# Mutations in a minibinder against glycerol-3-phosphate dehydrogenase

The target is glycerol-3-phosphate dehydrogenase [NAD(P)+] (gpsA) from Methanothermobacter thermautotrophicus.

Target sequence: MMVTVIGAGSFGTAIAQVLSWNAEMVRLMARRSEVVENINRTRENSAYHPGVKLRDNIEATLMDGSVLEESEYVFMAVPSGNLRSIVRSMNSSLEDKKIVSCIKGIEHPGLKTMSSVIREETGSRTVFSISGPNFADELIRGMTSGITVGASTRYAREIAGLLKSPRIILDHSENVEGVEFCGILKNVYAVAMGILDGQITGENHRHSLLTLCFREMNLILNEMGYGELHDRFCGFGDFLLTSTTDKSRNRTLGLMLGKKMRLSEDSTITIESLRSIRAIRELTEGLELPVLEMVYQTMQEPENVNLYIREFQERISRPEF

Starting binder sequence: SEKEKIVEEFQKRMEEARKLLEEANYTGDREQAEELIEEAWEIAREARDYAEELGDPKLERRAWWMEEEIAYTHMEIAKEFGDKRQARKSWRIFYRAWSQVYKLT

Modelled complex:
């Protein structure tokens, strides 16, 4: 089976390597000819994964819809902001494809999931999702990773066959958008844990706050009809990974905010975090979400973070029973 | 009613601004993208004017959010073409709009 991965960034390259063990050939589409040449000539994507040798059945190409003719499955791993334009440029080549989104983002301002964007542009009804605790550098090196497959059962089995490995642990939900939403929500709560970690040093306290963050994430999932996903790799697993590790950019941003550092005008993670909390705040209007409110206040006035944490702590210390 | 007509004009402007942003992201021509962004700004300002006339904080919030997204789109276009000055200007407009949405929450 021939498979195409669109997007040769960190995750796209990692997922191409995983797919290469089960597919006859993997086509990896990149925007820049330098990346294509680097992969095809040296078997590396040095800009994203220096020192990692890619399998010989991965072939890099430029973005060109005609390359898709031989592929049955297409994995989308481009930045969320680029998705609509890329899909539109290829839409006739994508109409009959089974499309798996690997993107943990939402389109603004309409707040459309990546799968929804793909369906709108292509008319395809075979659009799926994957998400989980998957740092790309670990995934590409063959370290154990859990992945949730968002697809109807028939297609989930086909996707599982493409991802199959002794090092890949799979679970499944038919709720394609629910899998995507888990990936969107966990980032704001990773920022929240970073802010709190910047002020809090006790492990009992830290783990109590992890519990409250996860509960709030689950409240949102339940309100949106995605509550079954809480214990999947895309839910609890990815929340834990991004909220508790130093490798998480969102947790690191939160830590800087908790230490009263100013927002940087040239920080990509700062911009994406501001956009994410905007989206979630709009989608959750009418819900009482103390953690989300604390993050929102802090991002508006980082110099007052001590006040906002104190107010948050006072609010959560009142028994609800 | 007159209030219902104003809401309809607001919704029309919001949808038109959204479509202009989509086209600005789609075109590969910087001059065309800049023209689309300028038009989106004008239409988003009109939407905000309607929301303010209604005195409805929810609609005012949505209008500021549209301006937030226009600024983000302009920033990404500026970065694509290596225009650091415009990118910084767009970031500041983005954060101001973001802050206005916050204040109306």
């Amino acid at each position: 089976m021939m498979v195409t991965v669109i997007g040769a960034g960190s995750f796209g390259t990692a997922i191409a390597q995983v797919l290469s063990w089960n597919a006859e050939m993997v086509r990896l589409m990149a925007r820049r000819s330098e990346v294509v040449e680097n992969i095809n000539r040296t078997r590396e994507n040095s800009a994203y994964h220096p020192g990692v040798k890619l399998r010989d059945n991965i072939e890099a190409t430029l973005m060109d819809g005609s390359v898709l003719e031989e592929s049955e499955y297409v994995f989308m791993a481009v930045p969320s902001g680029n998705l609509r334009s890329i899909v539109r440029s290829m839409n006739s080549s994508l109409e009959d494809k089974k499309i798996v989104s690997c993107i943990k983002g939402i389109e603004h301002p309409g707040l459309k999931t990546m799968s929804s964007v793909i369906r709108e542009e292509t008319g395809s009804r075979t659009v799926f999702s994957i998400s989980g605790p998957n740092f790309a550098d670990e995934l590409i090196r063959g370290m154990t990773s859990g992945i949730t497959v968002g697809a109807s059962t028939r297609y989930a089995r086909e996707i599982a066959g493409l991802l199959k490995s002794p090092r890949i642990i799979l679970d499944h939900s038919e709720n394609v958008e629910g899998v995507e939403f888990c990936g969107i929500l966990k980032n704001v709560y990773a920022v929240a844990m970073g802010i709190l970690d910047g002020q809090i040093t006790g492990e009992n306290h830290r783990h109590s706050l992890l519990t409250l963050c996860f509960r709030e994430m689950n409240l949102i999932l339940n309100e949106m009809g995605y509550g079954e996903l809480h214990d999947r790799f895309c839910g609890f697993g990815d929340f834990l990974l991004t909220s508790t590790t130093d490798k998480s950019r969102n947790r690191t941003l939160g830590l800087m905010l908790g230490k009263k550092m100013r927002l940087s005008e040239d920080s990509t993670i700062t911009i994406e975090s501001l956009r994410s909390i905007r989206a979630i705040r709009e989608l959750t209007e009418g819900l009482e979400l103390p953690v989300l409110e604390m993050v929102y206040q802090t991002m508006q006035e980082p110099e007052n973070v001590n006040l906002y944490i104190r107010e948050f702590q006072e609010r959560i210390s009142r028994p609800e029973f | 009613s007159e209030k219902e007509k104003i809401v309809e004009e607001f919704q029309k402007r919001m949808e038109e601004a959204r479509k202009l942003l989509e086209e600005a992201n789609y075109t590969g021509d910087r001059e065309q993208a800049e023209e689309l962004i300028e038009e989106a700004w004008e239409i988003a300002r009109e939407a905000r004017d309607y929301a303010e006339e209604l005195g409805d904080p929810k609609l005012e919030r949505r209008a500021w959010w549209m301006e937030e997204e226009i600024a983000y789109t302009h920033m990404e276009i500026a970065k694509e073409f290596g225009d650091k000055r415009q990118a910084r200007k767009s970031w500041r407009i983005f954060y101001r709009a973001w802050s206005q949405v916050y204040k109306l929450t």

Every structure described here, and every gain, loss or lack of change in binding, is computed rather than measured.

## 1. Asn25→Val

When Asn25→Val is introduced into the starting design, the first incumbent, predicted binding is left essentially unchanged. Asn25, in the binder's first helix, has no steady contact with the target, and valine only grazes target Gly81, Asn82 and Ser85. A hydrophobic side chain generally helps to the extent that it is buried, and this one probably buries little. The mutation is not kept.

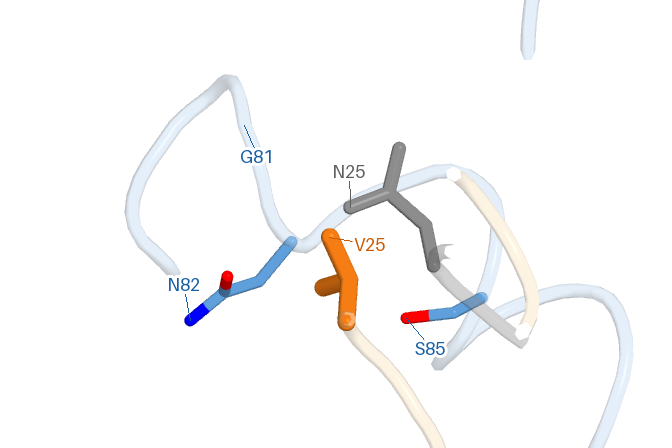
Asn25→Val near target Gly81, Asn82 and Ser85, with the old side chain in gray, the new one in orange and target residues in blue. Only one of the repeated predictions is pictured each time, with dashes for its possible hydrogen bonds; the text goes by what most predictions agree on, which may be fewer bonds.

## 2. Val101→Ala

With Val101→Ala, modelled binding stays where it was. Val101, in the binder's fourth helix, rests against target Arg278, and the shorter alanine loses that contact. The valine's packing therefore seems to be worth little, although a new salt bridge from binder Glu69 to the same arginine may mask a cost. The starting design remains the incumbent.

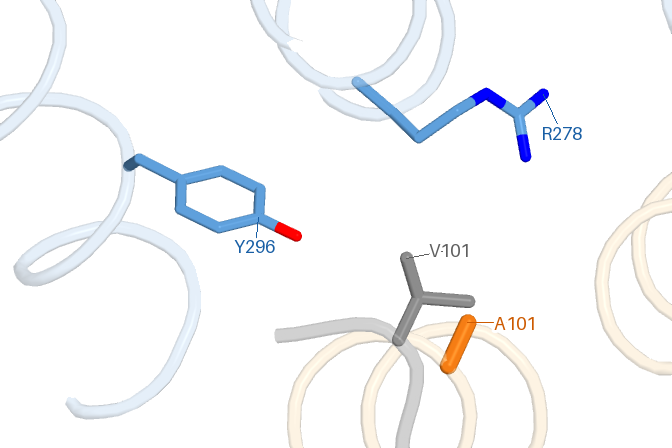
Val101→Ala, shown with target Arg278 and Tyr296.

## 3. Met75→Leu

Carrying Met75→Leu, the binder is predicted to bind about as well as the incumbent. Position 75 lies in the binder's third helix, where methionine and leucine both lean on target Ile271. The two are similar in size and hydrophobicity, which plausibly makes them interchangeable here. Elsewhere, binder Arg92 loses its salt bridge to target Glu265 with no evident net penalty. Methionine stays.

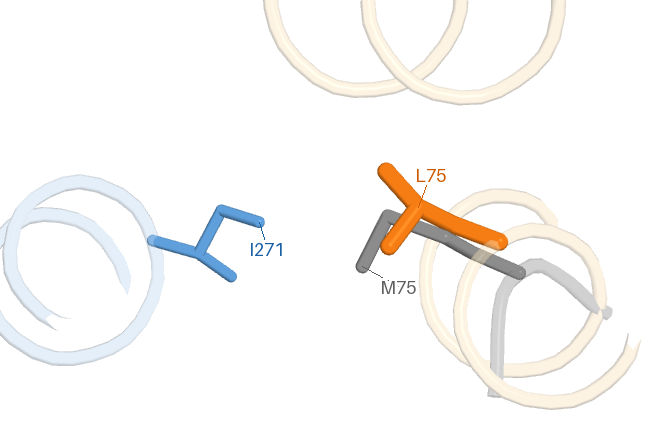
Met75→Leu beside target Ile271.

## 4. Met75→Phe

For the Met75→Phe mutant, the computed verdict is a greatly improved binder. Phenylalanine retains the contact with target Ile271 and extends to Thr268 and to Asp266 in the adjoining target loop. Binder Trp91 also gains packing against that loop, at Leu263 and Ser264.

Since leucine offers no advantage, hydrophobic character alone is unlikely to be the reason. The broad, rigid ring appears to cover a surface that neither aliphatic side chain reaches. This mutant becomes the incumbent.

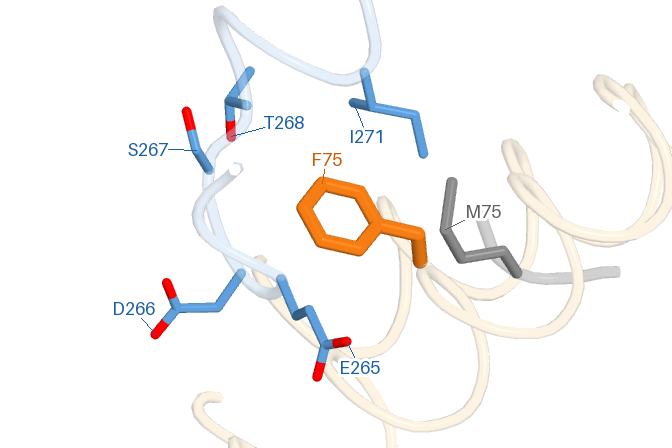
Met75→Phe, shown with target Glu265, Asp266, Ser267, Thr268 and Ile271.

## 5. Trp98→Tyr

The Trp98→Tyr mutant is expected to engage the target about as strongly as the incumbent does. From the binder's fourth helix, Trp98 donates a hydrogen bond to the backbone of target Leu274 and nestles among that residue, Ile277, Arg278, Tyr296, Met299 and Gln300.

Tyrosine gives up target Ile277 and Met299, along with a hydrogen bond from its own backbone to Arg278, but preserves the bond to Leu274 and the remaining packing. A smaller aromatic ring bearing a donor apparently does the essential work. With nothing gained, tryptophan is retained.

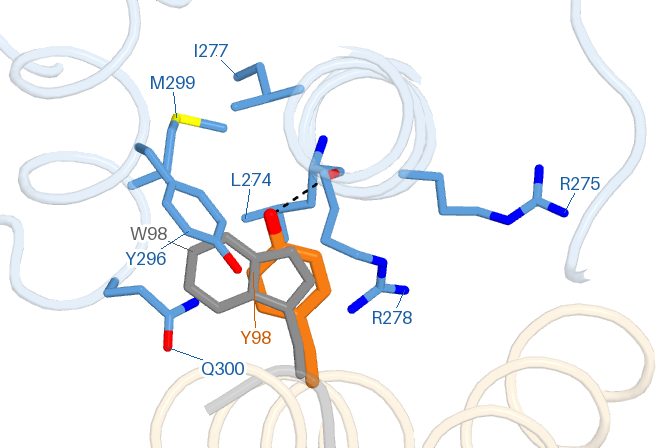
Trp98→Tyr among target Leu274, Ile277, Arg278, Tyr296, Met299 and Gln300.

## 6. Asn25→Leu

Predicted binding after Asn25→Leu is about the same. In the incumbent, binder Asn25 just brushes target Gly81, and leucine makes firmer contact with it. Nearby, binder Glu22 trades a salt bridge with target Arg84 for hydrogen bonds and packing with Ser85. These changes may offset each other, or may simply matter little at the rim of the interface. The incumbent stands.

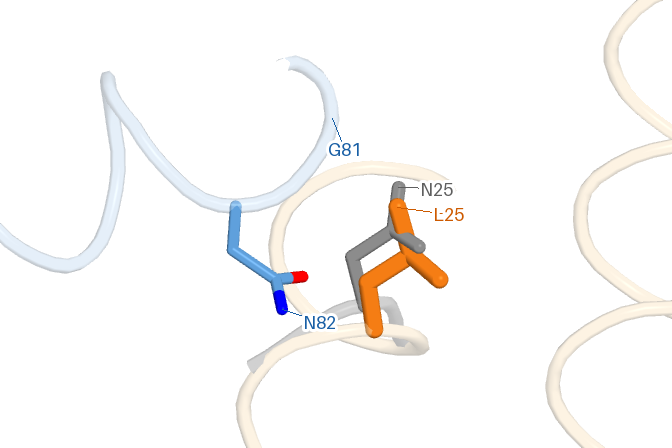
Asn25→Leu near target Gly81 and Asn82.

## 7. Asn25→Ala

When Asn25→Ala is introduced into the incumbent, predicted binding is slightly improved. The asparagine's glancing contact with target Gly81 gives way to an equally faint one with Asn82, and binder Trp91 gains a hydrogen bond to the backbone of target Ser264.

The contacts at position 25 do not explain the gain. Alanine favors a helix more than asparagine, valine or, narrowly, leucine does, so it may steady the binder's first helix. The mutation is carried forward alongside Phe75.

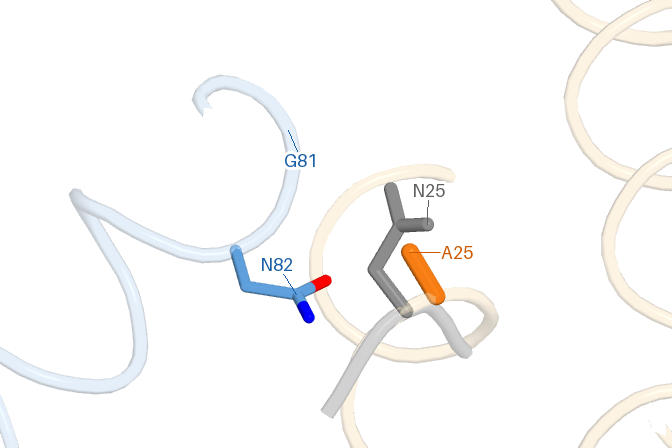
Asn25→Ala near target Gly81 and Asn82.

## 8. Phe75→Thr/Arg92→Asn

With Phe75→Thr/Arg92→Asn, modelled binding gets far worse. Threonine still meets target Ile271 but falls short of Asp266 and Thr268. In the binder's fourth helix, Arg92 lies against target Glu265 and forms a salt bridge with it, whereas the short, neutral asparagine finds no lasting partner. Binder Trp91 also loses its contact with target Leu263.

Both mutations thus withdraw contacts from the same stretch of the target. The earlier benefit of phenylalanine makes its removal a likely contributor, but the pair does not allow the loss to be apportioned. Neither mutation is kept.

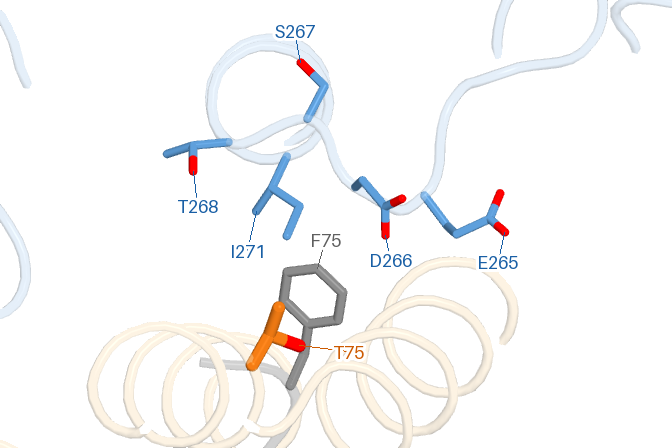
Phe75→Thr, shown with target Glu265, Asp266, Ser267, Thr268 and Ile271.

## 9. Tyr102→Gln/Thr105→Phe

Carrying Tyr102→Gln/Thr105→Phe, the binder is essentially unchanged in predicted binding relative to the incumbent. Tyr102, late in the binder's fourth helix, lies against target Tyr296 and Gln300. Glutamine keeps the latter contact and adds a hydrogen bond to target Arg281. At the binder's C terminus, Thr105 scarcely reaches target Tyr296, while phenylalanine settles against Arg281, Glu282 and Glu285.

Aromatic packing lost at one position may be repaid at the other, or neither change may matter much. The incumbent is retained.

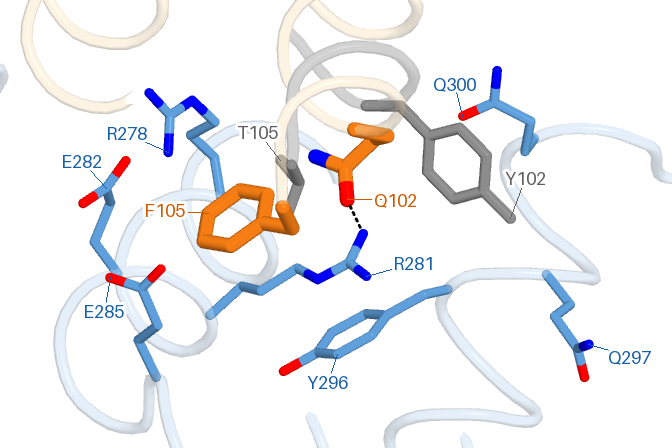
Tyr102→Gln/Thr105→Phe, shown with target Arg281, Glu282, Glu285, Tyr296 and Gln300.

## 10. Thr105→Met

For the Thr105→Met mutant, the computed verdict is an equivalent binder. The longer side chain lies along target Arg281 and Tyr296, where threonine makes almost no contact. Meanwhile, target Arg278 loses its salt bridge with binder Glu68 and its hydrogen bond to the backbone of binder Trp98. As with phenylalanine, added nonpolar contact at the chain end seems to bring no net benefit, and the mutation is set aside.

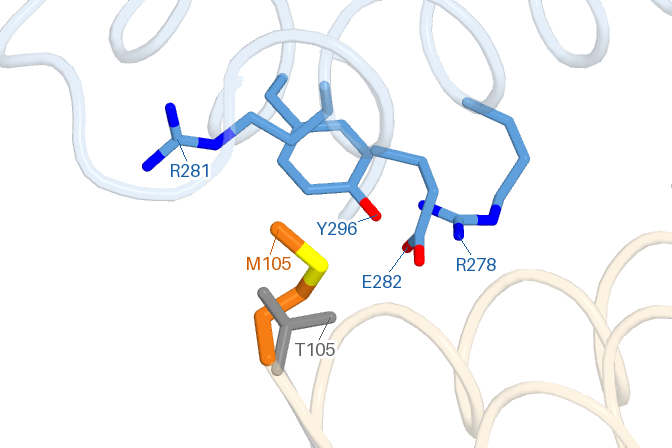
Thr105→Met, shown with target Arg278, Arg281, Glu282 and Tyr296.

## 11. Val101→Tyr/Thr105→Glu

The Val101→Tyr/Thr105→Glu mutant is predicted to engage the target more strongly than the incumbent does. Tyrosine preserves the valine's packing against target Arg278 and adds a hydrogen bond to Glu282. Glutamate forms a salt bridge with target Arg281, and both rests against and hydrogen-bonds to Tyr296. Binder Arg61 gives up a salt bridge to target Glu282.

Methionine at position 105 reaches the same target residues as glutamate without benefit, which suggests that this polar patch rewards matched charges and hydrogen bonds. Neither mutation is tested alone, however, so the credit belongs to the pair. Both enter the incumbent.

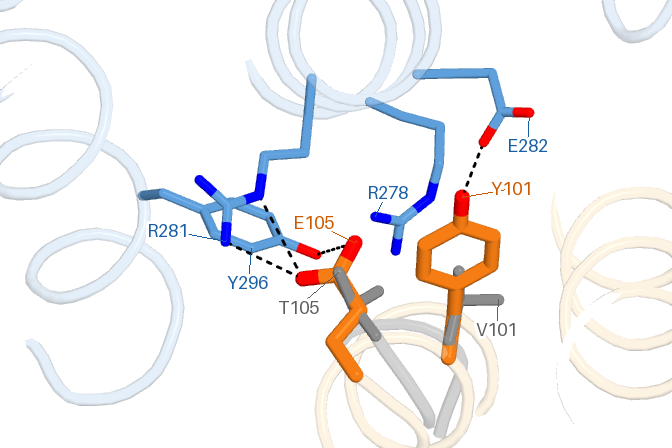
Val101→Tyr/Thr105→Glu, shown with target Arg278, Arg281, Glu282 and Tyr296.

## 12. Glu22→Trp/Tyr95→Trp

Computed binding after Glu22→Trp/Tyr95→Trp is weaker. In the binder's first helix, replacing Glu22 removes a salt bridge to target Arg88, though tryptophan spreads over Arg84, Arg88 and Glu107 and forms new hydrogen bonds. In the binder's fourth helix, Tyr95 contacts target Leu263 and Leu274 and hydrogen-bonds to the backbone of Met299 and Gln300. Tryptophan there keeps only the Leu274 contact.

An indole probably cannot place its donor where the tyrosine hydroxyl sits, although the lost charge pair could also account for the decline. The mutant is dropped.

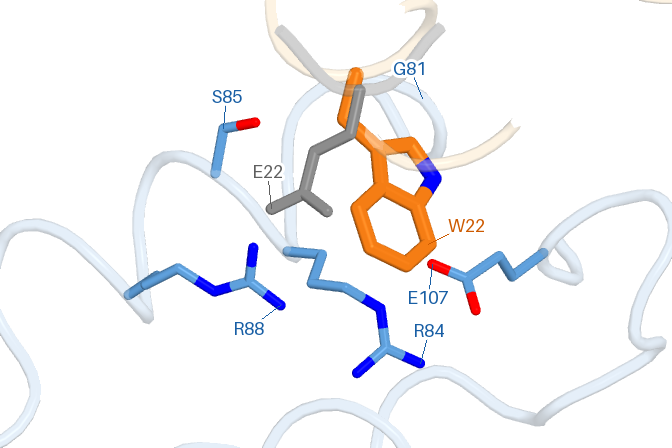
Glu22→Trp, shown with target Gly81, Arg84, Ser85, Arg88 and Glu107.

## 13. Trp65→Phe/Ser99→Tyr

When Trp65→Phe/Ser99→Tyr is introduced into the incumbent, predicted binding is greatly weakened. Trp65, in the binder's third helix, spans target Pro109 and Leu111 on a loop and Arg278, Ala279 and Glu282 on a helix. Phenylalanine keeps these contacts except Ala279. In the binder's fourth helix, Ser99 hydrogen-bonds to target Gln300, whereas tyrosine merely presses against it. The hydrogen bond from binder Tyr72 to target Glu272 also disappears.

These modest changes do not fully explain so large a loss. A looser fit at position 65, excess bulk at position 99, or both may be responsible. The incumbent stands.

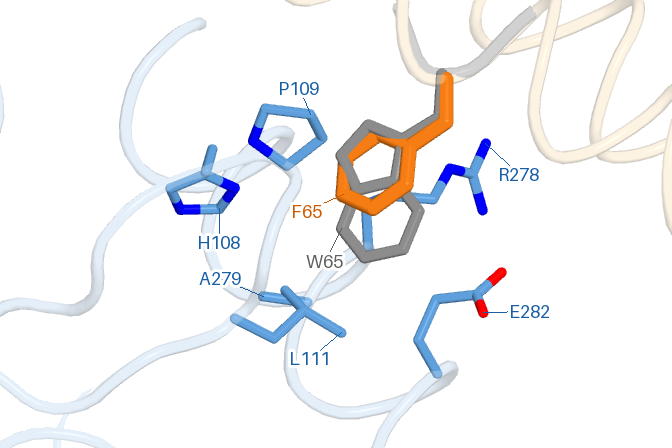
Trp65→Phe among target His108, Pro109, Leu111, Arg278, Ala279 and Glu282.

## 14. Trp65→Phe/Tyr101→Glu

With Trp65→Phe/Tyr101→Glu, modelled binding gets far worse. Here phenylalanine touches only target His108 and Pro109, losing Leu111 and the tryptophan's hold on the target helix. Glutamate at binder position 101 gains a salt bridge to target Arg278 but forfeits the hydrogen bond to Glu282, whose negative charge may also repel it.

Trp65→Phe is common to two large losses, which casts suspicion on it without isolating its effect. Neither mutation is kept.

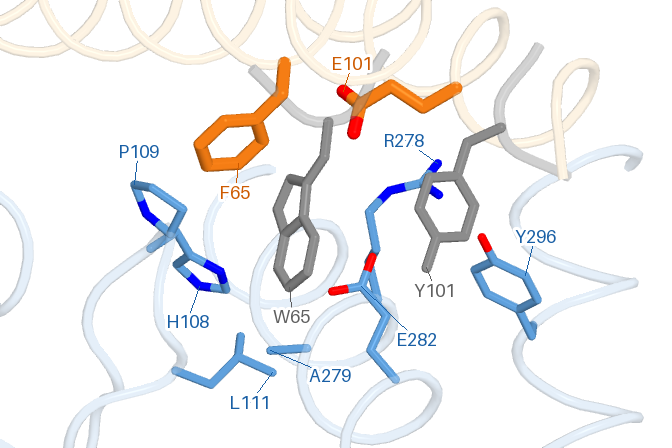
Trp65→Phe/Tyr101→Glu, shown with target His108, Pro109, Leu111, Arg278, Ala279 and Glu282.

## The resulting design and what the target favors

The best design overall carries Asn25→Ala/Met75→Phe/Val101→Tyr/Thr105→Glu. It is predicted to bind far better than the starting design, and its interface is modelled with confidence.

Final binder sequence: SEKEKIVEEFQKRMEEARKLLEEAAYTGDREQAEELIEEAWEIAREARDYAEELGDPKLERRAWWMEEEIAYTHFEIAKEFGDKRQARKSWRIFYRAWSQYYKLE

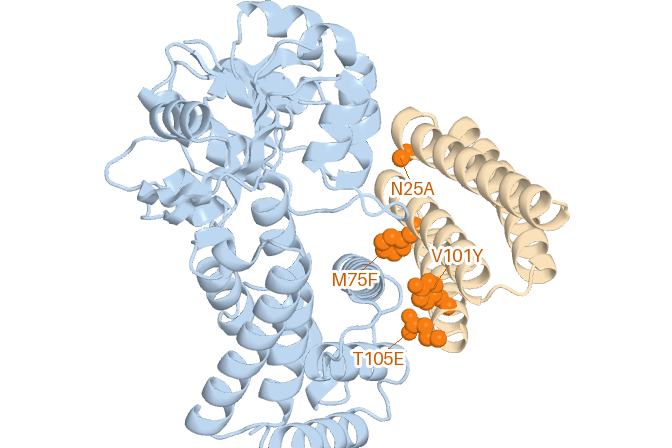
The whole final complex, with the target in pale blue, the binder in pale orange and the side chains that differ from the start as orange spheres.

The predictions favor an aromatic face on the binder's third and fourth helices, laid along the target from Leu263 to Glu282. The clearest preference is for phenylalanine at binder position 75, reaching beyond target Ile271 to Asp266 and Thr268. Binder Trp65 and Tyr95 appear worth preserving, on the evidence of paired mutations, while position 98 accepts tryptophan or tyrosine. Binder Tyr72, Trp91 and Phe94 complete this face, though they are never varied.

Around that core, the models favor complementary polar groups, notably binder Tyr101 and Glu105 together, facing target Glu282, Arg281 and Tyr296. The best design also retains salt bridges from binder Glu22, Glu68, Glu69 and Arg92 to target Arg88, Arg278, Arg275 and Glu265, respectively, and the hydrogen bond from binder Ser99 to target Gln300. At the peripheral binder position 25, alanine is slightly preferred.

Larger nonpolar side chains at binder positions 25 and 105 bring no predicted advantage. The combinations to avoid are those that shrink the rings at 65 or 75, or that exchange the polar contacts at 22, 95 or 99 for bulk, since each such mutant is predicted to bind more weakly.